# A nanobody against a macroglobulin domain-containing protein

The surface covered by this nanobody consists of several strands and their adjoining loops on a macroglobulin domain-containing protein from Dethiobacter alkaliphilus. All structures and binding effects described here were computed, and none should be taken as a laboratory finding. Residues are numbered sequentially along each chain, without an antibody numbering scheme.

Target sequence: MQQPIKLSANTNQSSYAAMEAVTVTIYARRNGDPAPSEQISLAVFRPTGTRTYRTKVHTDKNGICHTVFHLDARDITGSYSVEARASDGSLALTSFLVI

Starting nanobody: EVQLQASGGGLVQAGGSLRLSCAASGRSISTLPVAWFRQAPGKEREFVTAIEGSDGIPSYTDSVKGRFTISRDNAKNTVYLEMNSLKPEDTAVYYCATSGTEEEFPIHLAEFYDYWGQGTQVTVSS

Structure prediction before any mutation:
Amino acid sequence: MQQPIKLSANTNQSSYAAMEAVTVTIYARRNGDPAPSEQISLAVFRPTGTRTYRTKVHTDKNGICHTVFHLDARDITGSYSVEARASDGSLALTSFLVI
Amino acid sequence: EVQLQASGGGLVQAGGSLRLSCAASGRSISTLPVAWFRQAPGKEREFVTAIEGSDGIPSYTDSVKGRFTISRDNAKNTVYLEMNSLKPEDTAVYYCATSGTEEEFPIHLAEFYDYWGQGTQVTVSS
Repeated sequence: MQQPIKLSANTNQSSYAAMEAVTVTIYARRNGDPAPSEQISLAVFRPTGTRTYRTKVHTDKNGICHTVFHLDARDITGSYSVEARASDGSLALTSFLVI
Repeated sequence: EVQLQASGGGLVQAGGSLRLSCAASGRSISTLPVAWFRQAPGKEREFVTAIEGSDGIPSYTDSVKGRFTISRDNAKNTVYLEMNSLKPEDTAVYYCATSGTEEEFPIHLAEFYDYWGQGTQVTVSS
């Protein structure tokens, strides 16, 4: 039986201004070791719950992946939710502010 | 409108298993997200797991991954939570909920779920 994936997710800043780029970094481990080549589904939601960004990325040999997206004029101020999910249903959550 | 009925809770020894049921009426939940939240005494309600409406893909909070399994039986309009390797810290009232909409939202945030079942108590003794 394969051990579950443990995820963590971070953004490069805790707060952003309009039109800024947001970098999300995701770490995946299995039983304490890097989990390479894992598909990670990422979604970012506005304070209203509508999705502003969605992507799928794969972890590298060190169990790391990242992605960059830009905030645009439709992205209001407030707390944004970041959800990263591995193929086995493991979930990592983080948030950031847009000011 | 959808109505949810959670059941299956009880008293179980640590290491034991339980299956919770969330039966839906008034409307099919086959394409709706359904989540389980729990609330221990003196604590805020927390996300446990959800099954996505469109794909049926599960999501699990870290503390239950590998021990809990969410599934959906569309013929019975019911979502199940199989809980294995139960720990005293799993003791809580468990609630099932749905947004009632196929629209995507932050699956772990309770404020986006408009329809809630009554809770079922799970007590895990050490």

In the starting model, the binder's CDR2 met target R85, while framework Y60 paired its backbone with target G89 and L91. CDR3 reached from target E83 and L93 across F45 to the loop bearing T48, G49 and R51. Each trial modified the template, meaning the best design so far, and was compared with it. Substituted residues always belong to the binder.

## Trial 1: S59->A/P106->I/F112->L

With S59->A/P106->I/F112->L, the binder's predicted hold on the target loosened. In CDR2, S59 had hydrogen-bonded to target R85. In CDR3, P106 had rested against target F45, G49 and S81, and F112 against T48 and G49. The variant had no reliable pose, so the loss could not be divided among the missing hydroxyl and the two missing rings.

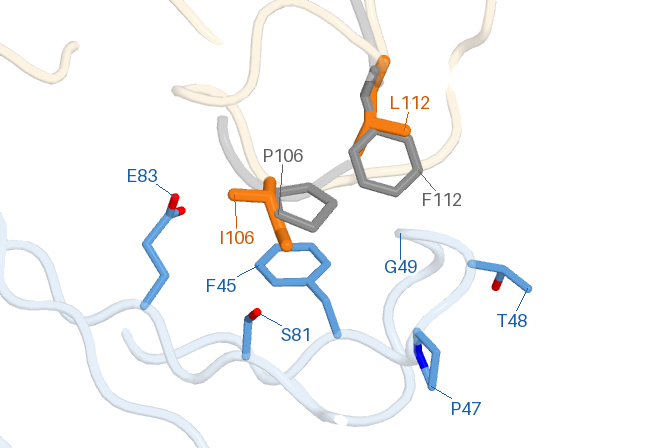
P106->I and F112->L near target F45, T48 and G49, with old side chains in gray, new ones in orange and target residues in blue. Throughout, dashed lines are the polar contacts of just the one model drawn; the text follows the consensus of the predictions, so the two can differ.

## Trial 2: P58->T

In simulations of the complex, the P58->T variant was predicted to bind less favorably than the template. This CDR2 proline had only grazed target R85 and G89, yet its replacement left the binding arrangement uncertain. Such light contacts did not explain the result.

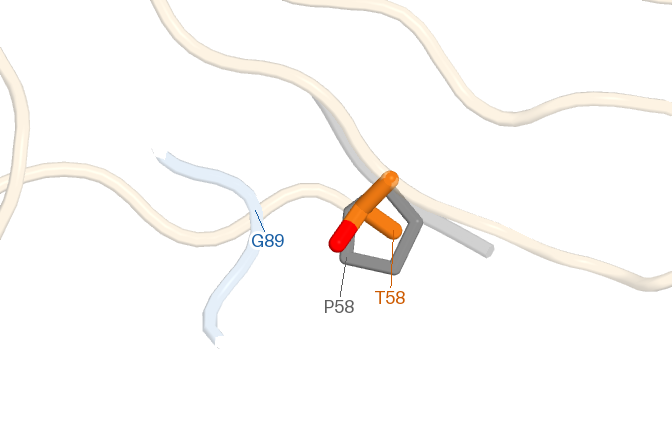
P58->T near target G89, with the variant laid onto the earlier design's pose.

## Trial 3: P33->N

The P33->N variant was predicted to bind better, and it became the template. Neither residue at this CDR1 position made steady contact with the target, and binder P106 lost its packing against target S81. The contacts did not account for the gain, although removing proline may have let the loop settle differently.

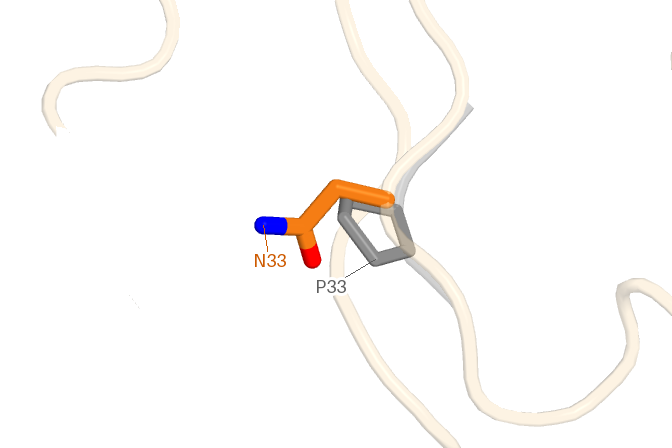
P33->N, with no target residue close enough to be drawn.

## Trial 4: L32->A/P58->T/E111->K

With L32->A/P58->T/E111->K, predicted binding improved greatly, and all three substitutions were carried forward. T58 formed a backbone hydrogen bond with target R85, while binder E52 lost its salt bridge to that arginine. Position 32 in CDR1 stayed off the interface, and K111 in CDR3 brushed target P47, whereas glutamate had made no steady contact.

No single substitution could be credited. Because P58->T alone had weakened predicted binding in the starting design, its effect may depend on the other changes.

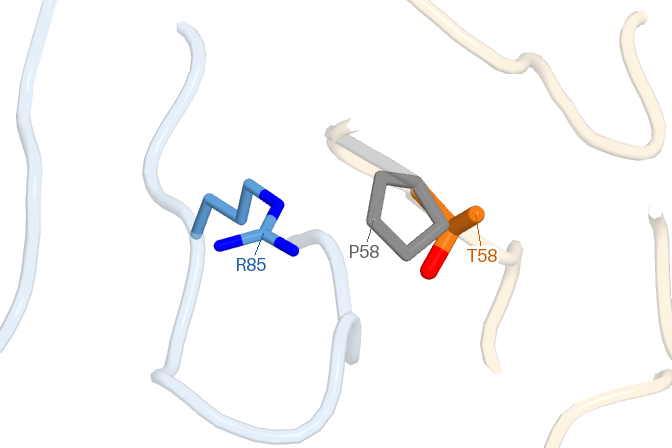
P58->T beside target R85.

## Trial 5: I107->H

The I107->H variant fell far below the template in predicted binding. Histidine kept this CDR3 position's backbone hydrogen bond to target E83, but binder T58 and S59 lost their bonds to target R85. Replacing an aliphatic side chain with a polar ring may have shifted how the binder sat.

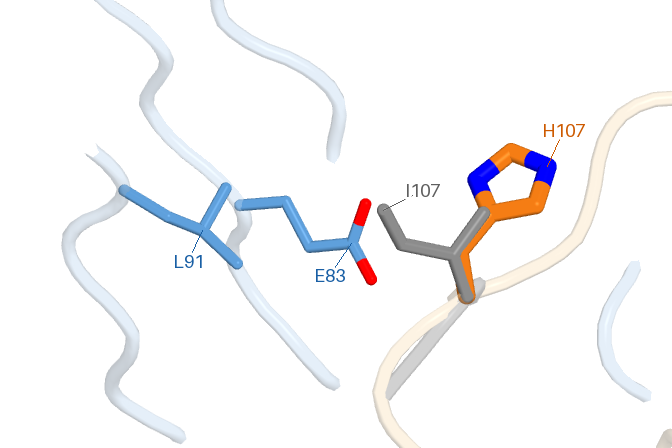
I107->H near target E83 and L91.

## Trial 6: T58->N/H108->Y/L109->A

With T58->N/H108->Y/L109->A, the modelled grip became much looser. Besides T58's bond to target R85, the template had relied on CDR3 residue H108, which hydrogen-bonded to target E83 and packed against E83 and L93. L109 had lightly touched target S81. Tyrosine may have been too long for the histidine site, but the variant could not be placed reliably and the cause remained open.

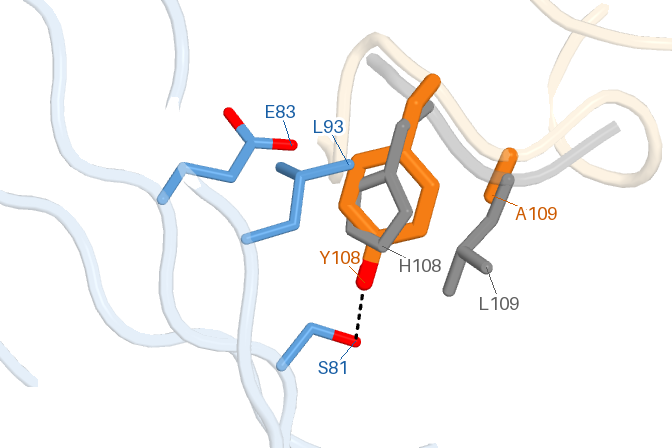
H108->Y and L109->A near target S81, E83 and L93.

## Trial 7: T58->Y

In the simulated complex, the T58->Y variant was predicted to bind about as favorably as the template, which was retained. Tyrosine packed against target G89 in place of the backbone bond to R85, and binder S59 also lost its bond to R85. The new packing may have compensated. Losing those bonds was therefore probably not the whole explanation for trial 5.

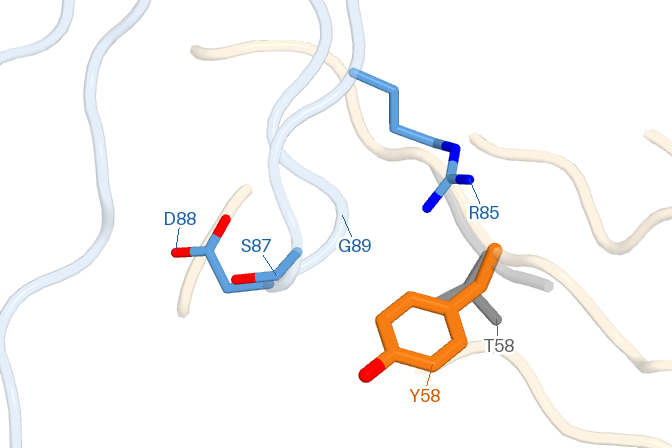
T58->Y near target R85, D88 and G89.

## Trial 8: I57->V/S59->G/F112->L

The I57->V/S59->G/F112->L variant was expected to bind far worse. In the template, I57 of CDR2 lay against target R85, S59 bonded to R85 and packed on L91, and F112 covered T48 and G49. Every replacement was smaller, so lost packing was a plausible cause, though no dependable pose emerged to show it.

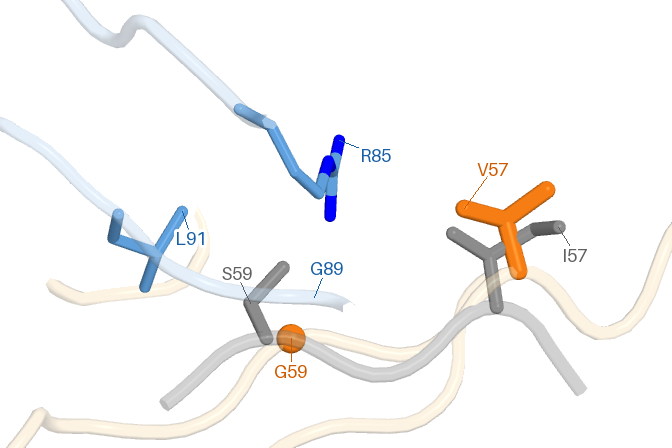
S59->G and I57->V near target R85, G89 and L91.

## Trial 9: I57->T/S59->D/F112->Y

With I57->T/S59->D/F112->Y, computed binding weakened sharply. The same contacts were at stake, now with more polar side chains. Aspartate might seem a natural partner for target R85, but it would also bring charge close to hydrophobic L91. The model found no convincing arrangement, and the three effects could not be separated.

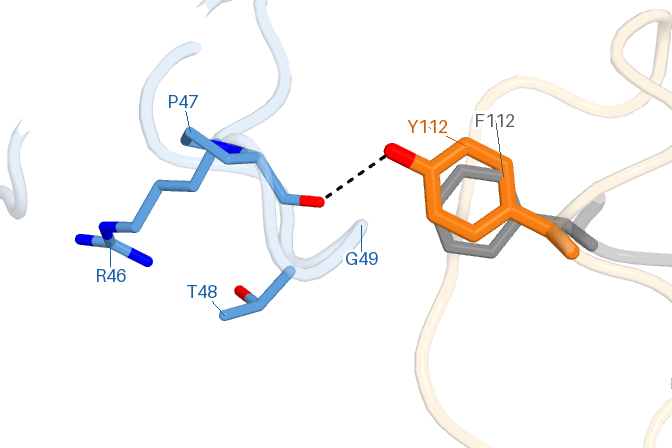
F112->Y near target P47, T48 and G49.

## Trial 10: S59->Q

The S59->Q variant trailed the template by a wide margin in predicted binding, and its pose was unresolved. Glutamine can form hydrogen bonds but is much longer than serine. Together with the earlier variants, this suggested that the space by target R85 and L91 suits a short, neutral hydroxyl side chain.

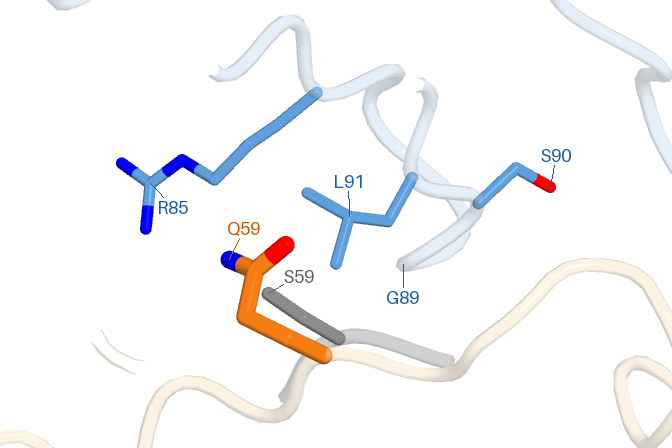
S59->Q near target R85, G89 and L91.

## Trial 11: P106->T

With P106->T, the predicted hold slackened markedly, leaving no trustworthy pose. Proline had packed against target F45 and G49. Its ring can stack on an aromatic face while restraining the backbone, and threonine probably replaced neither function.

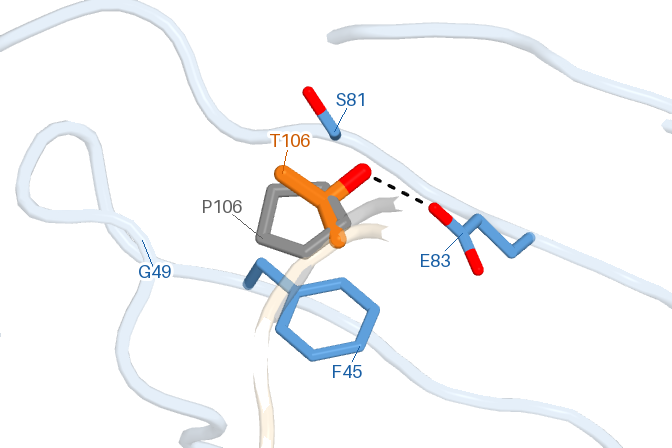
P106->T near target F45, G49, S81 and E83.

## Trial 12: F112->R

In simulations, the F112->R variant was predicted to bind far less favorably than the template and could not be positioned with confidence. Phenylalanine had lain against target T48 and G49, where glycine leaves the backbone exposed. A flat, nonpolar ring probably fits that surface better than a flexible, charged chain.

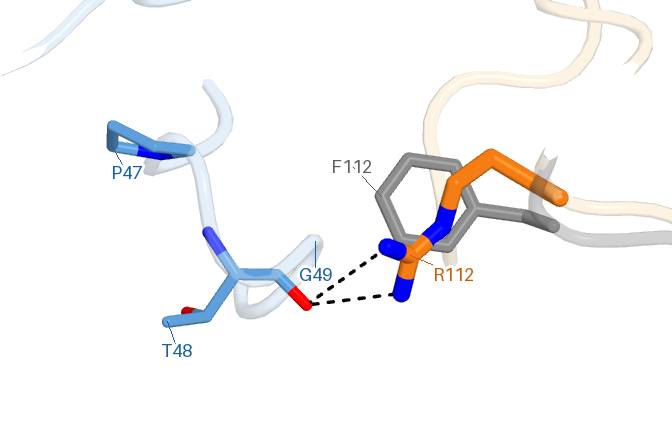
F112->R near target P47, T48 and G49.

## Trial 13: H108->N

The H108->N variant was predicted to bind much worse. Asparagine still touched target L93 but lost the hydrogen bonds and packing with E83. Elsewhere, binder T58 lost its bond to target R85, and framework K65 its salt bridge to target D88. Binder E52 and P106 regained their contacts with target R85 and S81, respectively, without making up the deficit. Histidine's size and bonding geometry appeared to suit E83.

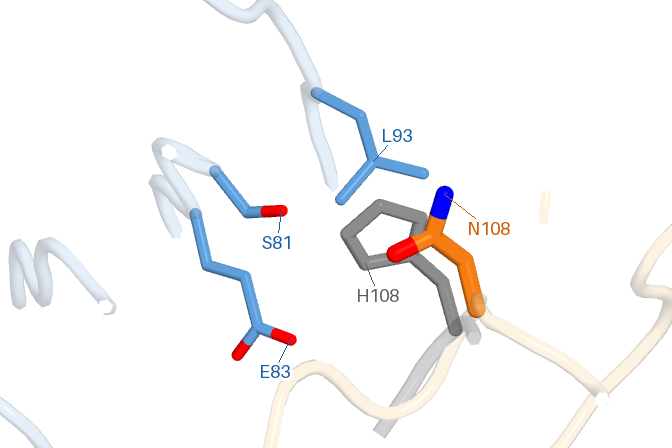
H108->N near target S81, E83 and L93.

## Trial 14: K111->M

With K111->M, predicted binding dropped steeply, and no credible pose remained. Lysine had only skimmed target P47, too little contact to explain the loss. Its charge may have mattered to the conformation of the otherwise acidic CDR3.

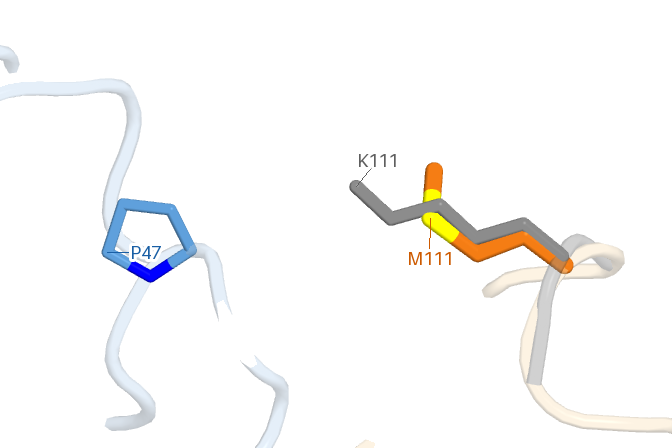
K111->M near target P47, with the variant laid onto the earlier design's pose.

## Trial 15: A32->Y/E103->K/E104->D

The A32->Y/E103->K/E104->D variant roughly matched the template in predicted binding and was not adopted. Positions 32 and 103 made no steady target contact before or after. In CDR3, the shorter D104 gave up packing against target R51 but kept both the salt bridge to it and contact with F45. Preserving the charge pair may have been enough.

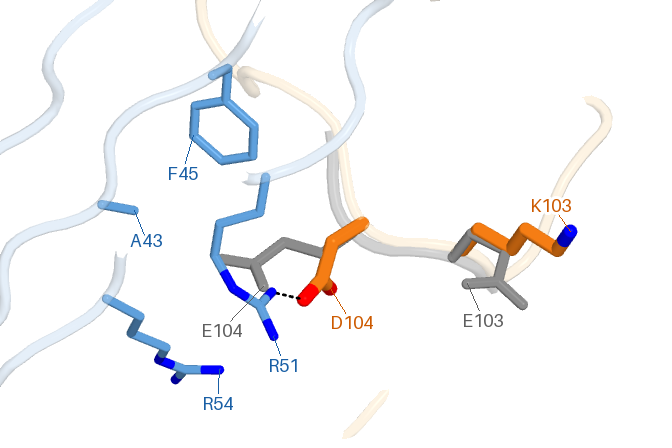
E104->D and E103->K near target F45, R51 and R54.

## Trial 16: P106->V/I107->T/F112->N

With P106->V/I107->T/F112->N, the modelled hold weakened greatly. The substitutions removed the rings facing target F45, T48 and G49 and placed a polar side chain where I107's backbone had bonded to E83. No reliable pose was obtained. The result agreed with the single substitutions at these positions, without singling out a cause.

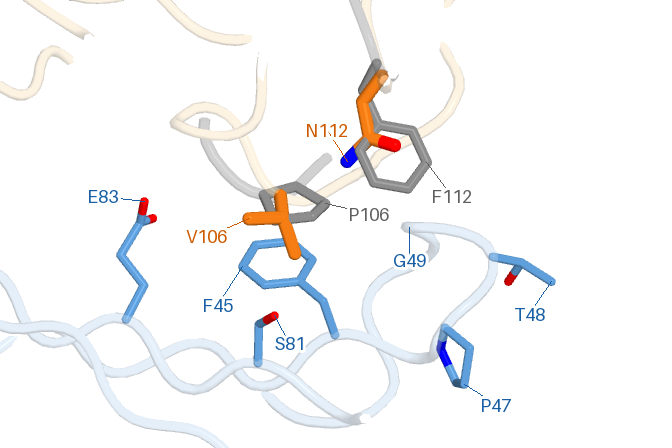
P106->V and F112->N near target F45, T48 and G49.

## The final design

The best design came from trial 4 and carried L32->A/P33->N/P58->T/E111->K. It was predicted to bind far better than the starting nanobody, with a confidently modelled interface.

Final nanobody: EVQLQASGGGLVQAGGSLRLSCAASGRSISTANVAWFRQAPGKEREFVTAIEGSDGITSYTDSVKGRFTISRDNAKNTVYLEMNSLKPEDTAVYYCATSGTEEEFPIHLAKFYDYWGQGTQVTVSS

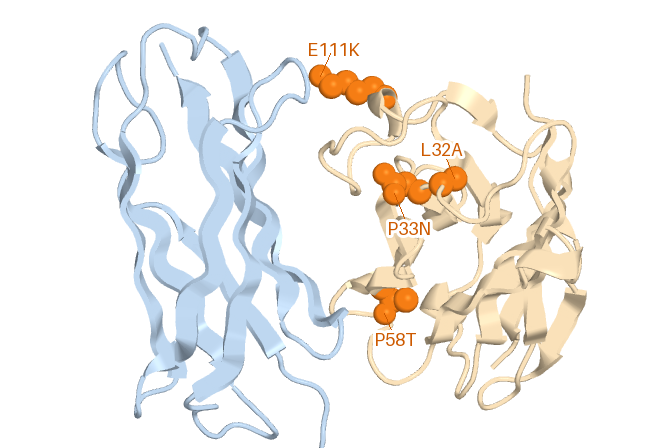
The whole final complex, with the target in pale blue, the binder in pale orange and side chains that differ from the start as orange spheres.

## What the target wants from a binder

The predictions favored preserving the CDR3 contacts: proline at 106 against target F45 and G49, isoleucine at 107 and histidine at 108 along target E83, and phenylalanine at 112 over target T48 and G49. An acidic residue at 104, either glutamate or aspartate, paired with target R51.

In CDR2, they favored small, polar S59 by target R85 and L91, while position 58 accepted threonine or tyrosine in the improved background. I57 packed on target R85 but was never varied alone. Framework F47, Y60, D62 and K65 completed the interface around target L91, G89, K6 and D88 and were not tested.

The models argued against lengthening residue 59, removing the rings at 106, 108 or 112, putting histidine at 107, or exchanging K111 for methionine. They also favored asparagine over proline at 33, so positions with no steady target contact deserve attention too.